# Side-chain replacements in a minibinder against a HIRAN domain protein

The target was a HIRAN domain-containing protein from Pelagibacterium luteolum.

Target sequence: MAFAAGGAAPAFASTVRSARSWEMATYVCNTDNCALPPVAGANLTLSPDPSRAYDTQSVLLEHNGQKLGYLPRHIGHLVSGMLSLGIPIEAQVRRVRTAPRLKIDIALKASA

Starting binder sequence: EEEEFSEDYGPYAMGGAEAASPFKEKFFELFMELAEAQREYEENPDDPKARKKFLKTQRKAEKKANKIMKKLQ

Here is the predicted structure of the unmutated complex.
Amino acid sequence: MAFAAGGAAPAFASTVRSARSWEMATYVCNTDNCALPPVAGANLTLSPDPSRAYDTQSVLLEHNGQKLGYLPRHIGHLVSGMLSLGIPIEAQVRRVRTAPRLKIDIALKASA
Amino acid sequence: EEEEFSEDYGPYAMGGAEAASPFKEKFFELFMELAEAQREYEENPDDPKARKKFLKTQRKAEKKANKIMKKLQ
């Protein structure tokens, strides 16, 4: 899957923007209830989770309908606001380590 | 409270796309600043200034995001 795509293309028909996109590395918190770890390259679903009692501005990460965990608090509050305003954000798994604990490293990509 | 949240009438209706545009740009700027601070930290992991800037930028992004979302509510 090419991507990126977007930008490339046949030239003038696709120059609707000098796309601004920024990528940030982070990881998944609270993976205690993750029964099925994803694989590197997986695209994740980001959802605000206002029902989380101790952090109503948290962002839930899922893959194939399965809960993986949440974004770290500082990043989650920022991303929650971005999602509420309709800013496109993608999350993709970069690396999964299972020992000594499950650690899922991800990339967040925001585009304008 | 029947339908007051049906859409444009909520006190935090955001005013549509036009009114939300400056807040969207601000959130994108915060993300960009955080991503840049992270990149500097990753390139210089032993530099305490880069680490301090990244941590400070994380706190700033959280605080500003919360403040803006409160205004929009």

Every structure and binding effect described here was predicted by computation, not measured.

## Step 1: A61->D and E62->K

A61->D with E62->K: a worse binder, by prediction. In the binder's second helix, E62 had formed a salt bridge with target R73 and a hydrogen bond to H74. K62 lost both but still lay against target H74 and H77. A61 had grazed the target's hydrophobic L78, whereas D61 found no lasting partner. Either new charge could have been unfavorable, and the starting design remained the current lead.

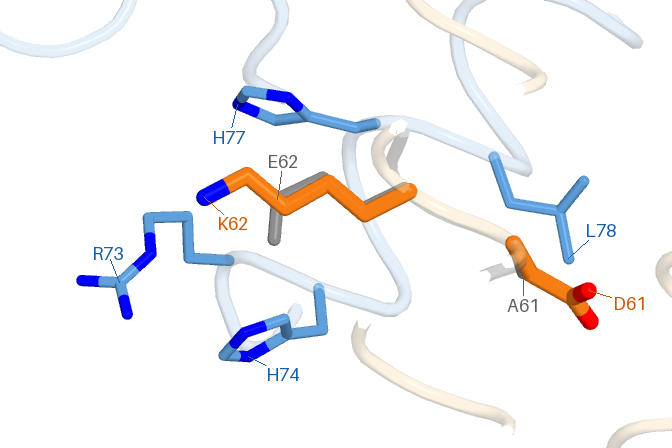
Binder E62->K and A61->D near target R73, H74, H77 and L78, with old side chains gray, new ones orange and target residues blue. Here and below, any dashes link polar atoms that lie close in one sampled model; the text follows the consensus of the predictions, so the two can differ.

## Step 2: A35->Y

When A35->Y was applied, predicted binding went down. The small alanine in the first helix had only brushed target W22, E23 and M24. Tyrosine made fuller contact with W22 and E23, but its ring may have been too bulky to sit comfortably against this strand. It was dropped.

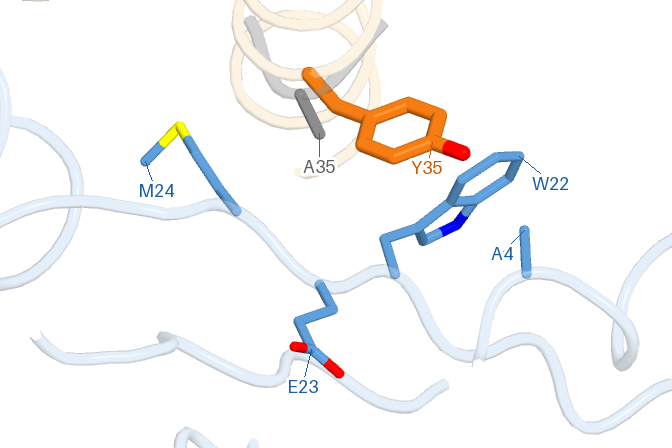
Binder A35->Y beside target W22, E23 and M24.

## Step 3: A35->Y and A65->V

The verdict on A35->Y with A65->V was a large predicted loss. Binder A65 had sat just within reach of target H77 and L78, so both replacements added bulk close to the target. Crowding was plausible, but the variant could not be placed reliably, leaving no contacts to interpret. Both alanines stayed.

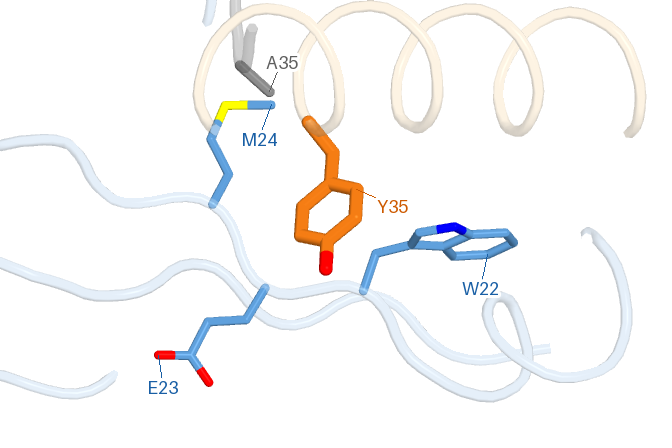
Binder A35->Y with target W22, E23 and M24.

## Step 4: F28->E and Q58->W

F28->E with Q58->W: a far worse binder in the prediction. F28 had rested on target R20, W22 and A110 through A112, while glutamate reached only I87 and A112. The salt bridge from binder E25 to target R20 also disappeared. W58 kept glutamine's contact with target H74 and added M24 and I75. A charge on a largely nonpolar patch or the bulky new ring could have been responsible, and neither was kept.

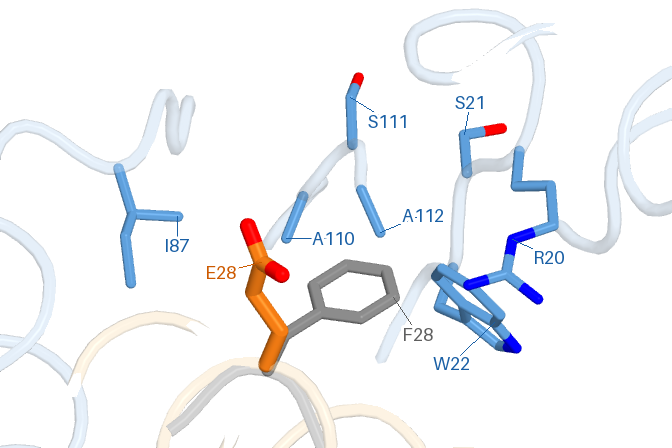
Binder F28->E among target R20, W22, I87 and A110 through A112.

## Step 5: L34->F

With L34->F in place, computed binding fell. Leucine had leaned on target M24. Phenylalanine also reached I75, and the binder shifted on the target. Both side chains suited these hydrophobic neighbors chemically, so shape was the likelier problem. The current lead kept L34.

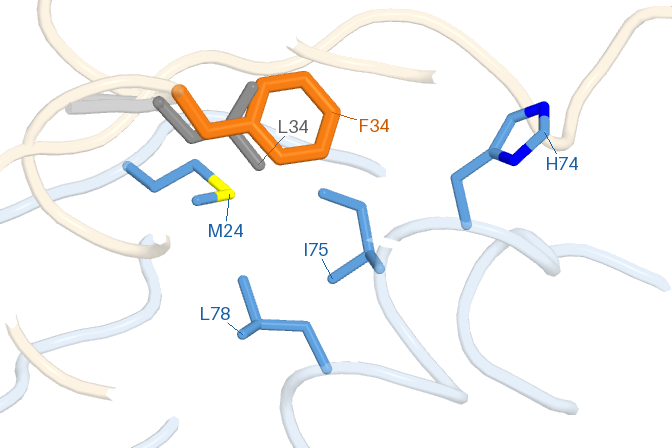
Binder L34->F near target M24, H74, I75 and L78.

## Step 6: A20->H and F28->M

For A20->H with F28->M, the verdict was a predicted gain. M28 retained phenylalanine's contacts with target A110 through A112 but exchanged R20 and W22 for I87, perhaps because a flexible nonpolar chain could follow that surface more easily. Binder position 20, in a loop, had no persistent target contact before or after. Neither replacement was tested alone, so the gain belonged to the pair, and both entered the current lead.

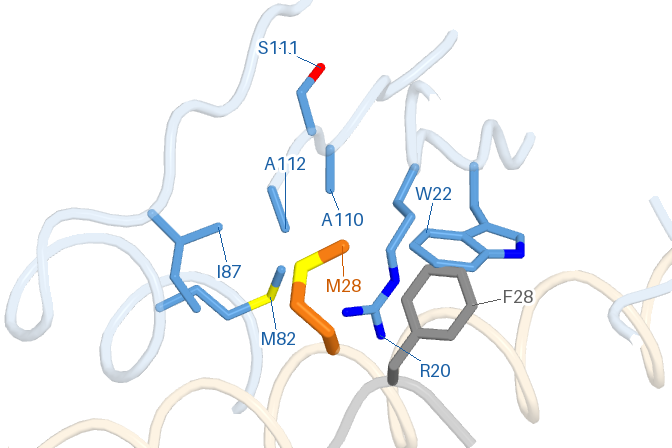
Binder F28->M near target R20, W22, I87 and A110 through A112, with the earlier binder overlaid on the variant's pose.

## Step 7: F23->K

F23->K: a weaker predicted binder. Phenylalanine and lysine both only skimmed target L85, so the contacts did not explain the drop. The ring may have supported the binder's own structure, and it was retained.

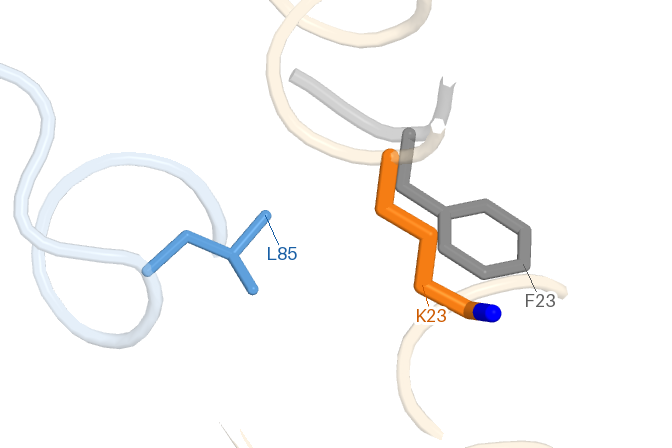
Binder F23->K beside target L85.

## Step 8: L34->I and A61->M

When L34->I and A61->M went in together, predicted binding dropped sharply. I34 kept leucine's contact with target M24 and added I75, while M61 lost alanine's light touch on target L78. Isoleucine's branching near the backbone may have suited the helix less well, or methionine may have lacked room. Both were discarded.

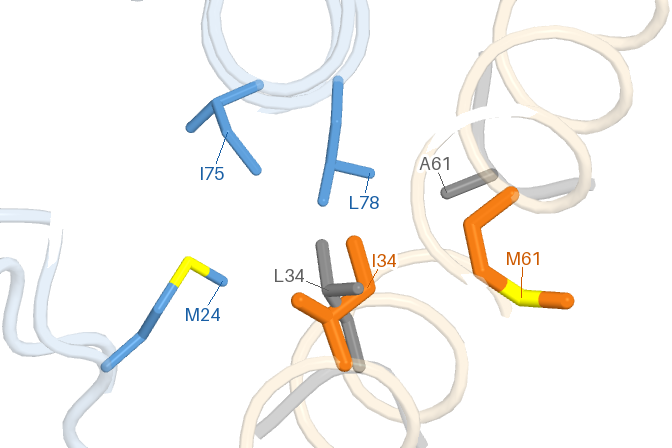
Binder L34->I and A61->M near target M24, I75 and L78.

## Step 9: L34->F

L34->F was tried again, now alongside H20 and M28, and the verdict was a predicted loss. The ring extended beyond leucine's partner, target M24, to H74 and I75. Getting the same result in another background strengthened the inference that leucine's fit mattered more than a wider reach. L34 stayed.

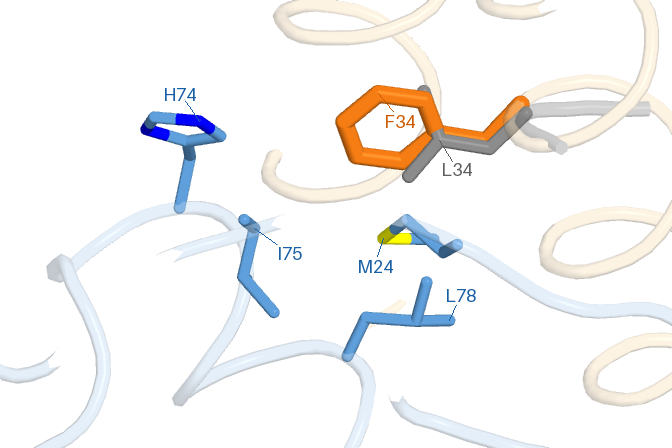
Binder L34->F among target M24, H74, I75 and L78.

## Step 10: M28->W and Q58->H

M28->W with Q58->H: a much poorer binder, as modelled. Tryptophan gave up target I87 and returned to R20 and W22, much like the original phenylalanine, while binder K24 stopped resting on target L85. H58 kept target H74 and added I75. The large indole may have disturbed the packing around it, but its effect could not be separated from the histidine's. Neither was adopted.

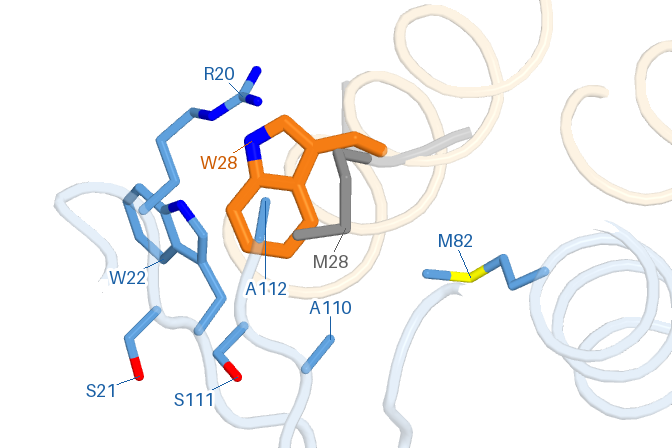
Binder M28->W near target R20, W22, M82 and A110 through A112.

## Step 11: K24->I and F31->H

Applying K24->I and F31->H sent predicted binding far down, and no dependable binding geometry emerged. K24 had lain along target L85 and I87. F31 had occupied the hydrophobic center of the site, among target W22, M24, L78, M82, L108 and A110. A smaller, more polar histidine would be expected to suit that pocket poorly, although I24 could have contributed too. The current lead was unchanged.

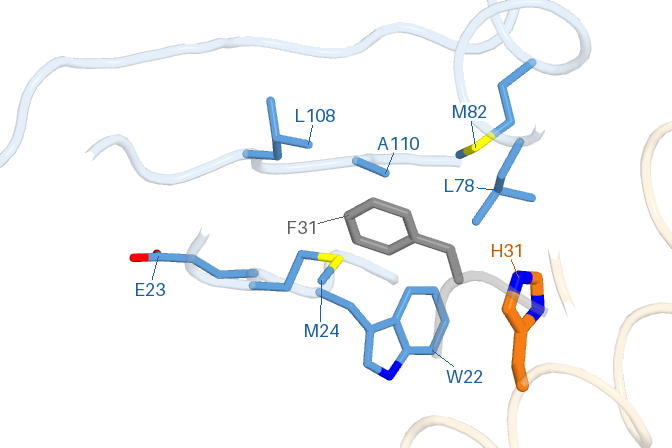
Binder F31->H among target W22, M24, L78, M82, L108 and A110, with the variant overlaid on the earlier design's pose.

## Step 12: E62->A

The computed verdict on E62->A was a gain. Alanine gave up the salt bridge to target R73 and the hydrogen bonds to H74 and H77, yet stayed against both histidines. Contacts also appeared nearby: binder Q58 with target I75, binder R59 with target H74, and binder A65 with target L78.

The short, helix-friendly side chain probably let the second helix settle more snugly, outweighing the lost polar bonds. This also suggested that losing the salt bridge was not enough to explain step 1. A62 joined the current lead.

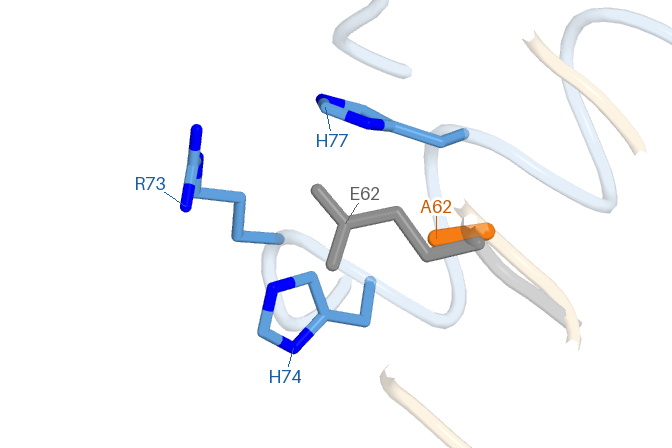
Binder E62->A facing target R73, H74 and H77.

## Step 13: L34->F and R59->A

L34->F with R59->A: a far weaker binder, by prediction. F34 again added target I75 to M24. Shortening R59 left only a faint contact with target H74, and binder Q58 came away from target I75. Phenylalanine had already been unfavorable alone in earlier backgrounds, so the alanine's share was uncertain. Both were rejected.

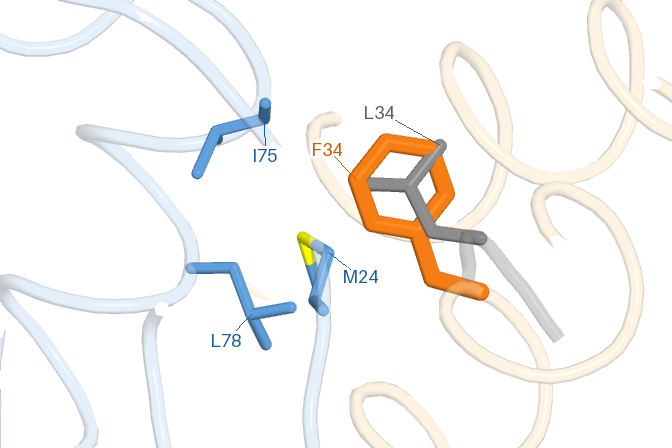
Binder L34->F beside target M24, I75 and L78.

## Step 14: R59->E and A62->P

Once R59->E and A62->P were introduced, modelled binding declined. E59 scarcely reached arginine's partner, target H74, and binder Q58 lost target I75, although binder L72 picked up target L85. P62 met target H74 and H77 just as alanine had. Proline, lacking a backbone NH, may have strained the helix, or the charge reversal may have hurt. R59 and A62 stayed.

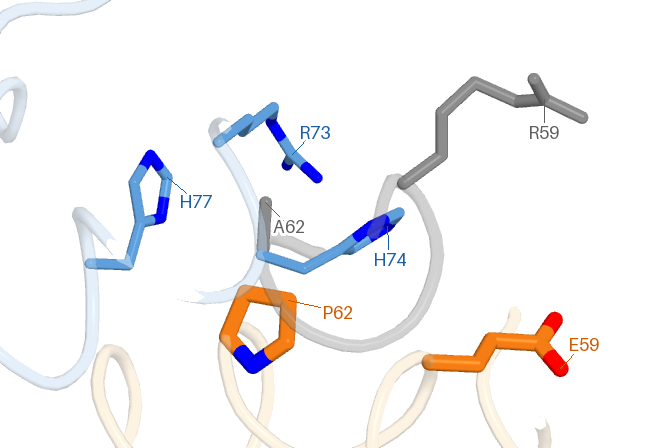
Binder A62->P and R59->E near target R73, H74 and H77.

## Step 15: M28->I and M32->L

For M28->I with M32->L, the predicted verdict was roughly neutral. I28 held on to target W22 and I87, both touched by M28 in the current lead, but lost A110 through A112. L32 rested on target W22 as methionine had. These positions appeared to tolerate other medium-sized hydrophobic residues, at least together, but the current lead kept its methionines.

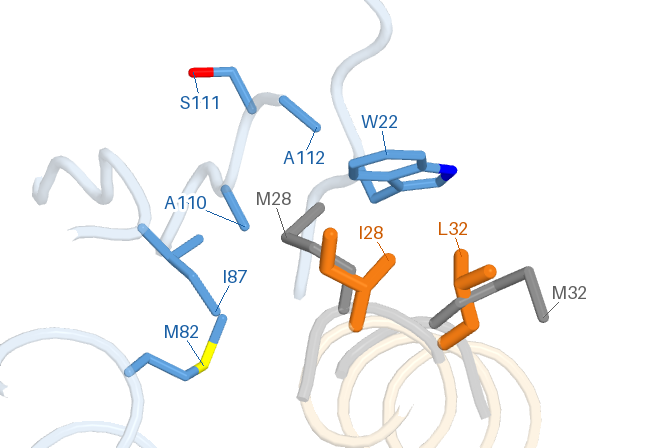
Binder M28->I and M32->L near target W22, I87 and A110 through A112.

## Step 16: E36->D

E36->D: essentially no change in predicted binding. E36 had touched target W22 in the starting design, but by now neither it nor the shorter aspartate had a stable partner. That fitted a neutral result for a replacement preserving the charge, and the current lead stood.

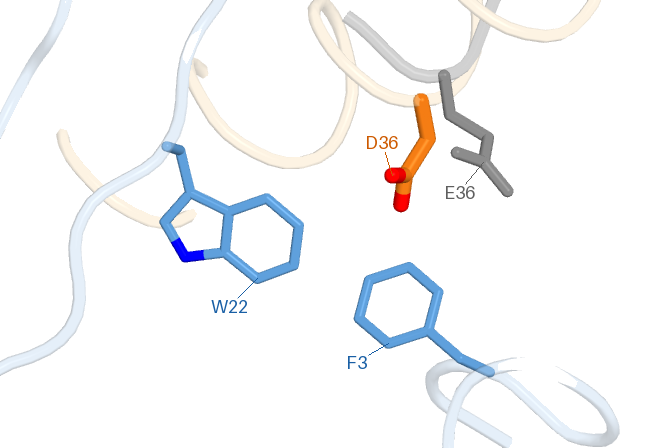
Binder E36->D with target F3 and W22.

## Step 17: E36->D and Q38->N

When E36->D was combined with Q38->N, predicted binding went up. D36, like E36, made no lasting contact. N38 preserved glutamine's hydrogen bond to the backbone of target A25 and also lay against M24. The binder shifted, bringing its F54 onto target M24, while its F31 exchanged target E23 for the hydrophobic I89.

Since E36->D alone had been neutral, Q38->N was the likely driver, though it was never tried without D36. A shorter amide may have drawn the helix closer to make the same hydrogen bond. Both were carried into the current lead.

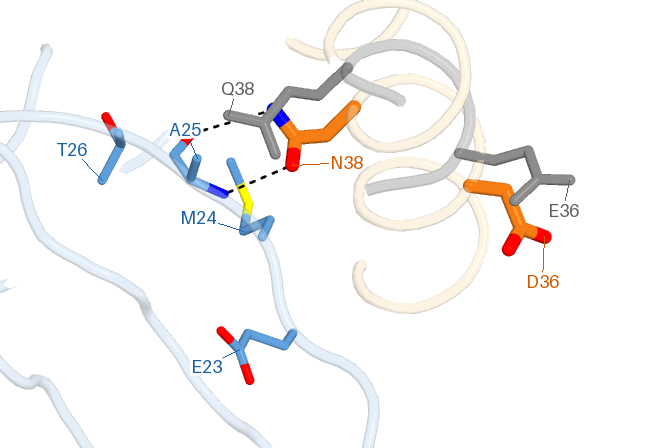
Binder Q38->N and E36->D along target E23, M24, A25 and T26.

## Step 18: Q58->Y

The verdict on Q58->Y was a large computed loss. Glutamine had touched target I75, and tyrosine added H74, but the binder moved and its A62 separated from target H77. The ring may have wedged the helices apart, consistent with the paired trials of tryptophan and histidine here. Q58 stayed.

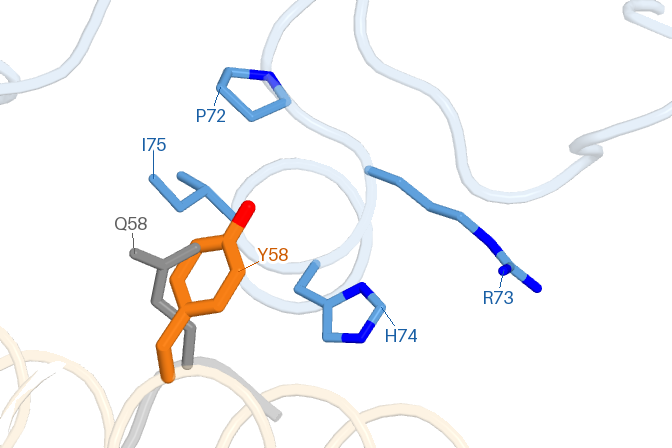
Binder Q58->Y near target P72, R73, H74 and I75.

## The design with A20->H, F28->M, E36->D, Q38->N and E62->A

The best design came from step 17. It was predicted to bind far better than the start, with a confidently modelled interface.

Final binder sequence: EEEEFSEDYGPYAMGGAEAHSPFKEKFMELFMELADANREYEENPDDPKARKKFLKTQRKAAKKANKIMKKLQ

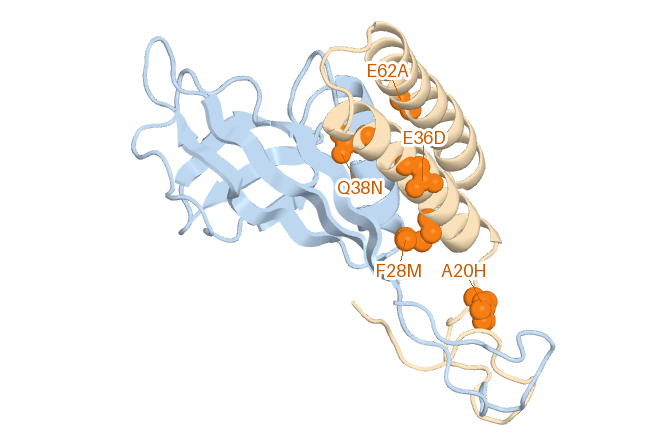
The whole final complex, with the target pale blue, the binder pale orange and side chains that differ from the start as orange spheres.

## What this target wanted from a binder

The predictions favored a hydrophobic face on the binder's first helix. Binder F31 filled the pocket lined by target W22, M24, L78, M82, I89, L108 and A110, while binder K24, F27 and L30 covered the target surface from L78 to I87. Medium-sized nonpolar side chains suited binder positions 28 and 32, leucine suited 34, and a short amide at 38 reached the backbone of target A25.

On the second helix, they favored alanine at 62, even at the price of a salt bridge. Binder Q58, R59 and A65 lay against target H74, I75 and L78, and binder N66 hydrogen-bonded to target Q57 and H77.

The predictions argued against aromatic rings at binder positions 34, 35 and 58, and against lysine at 23. Paired replacements also cast doubt on glutamate or tryptophan at 28, histidine at 31, lysine or proline at 62, and larger residues at 61 and 65. Bigger side chains often touched more of the target yet lowered predicted binding, so the favored design kept compact residues around its hydrophobic center.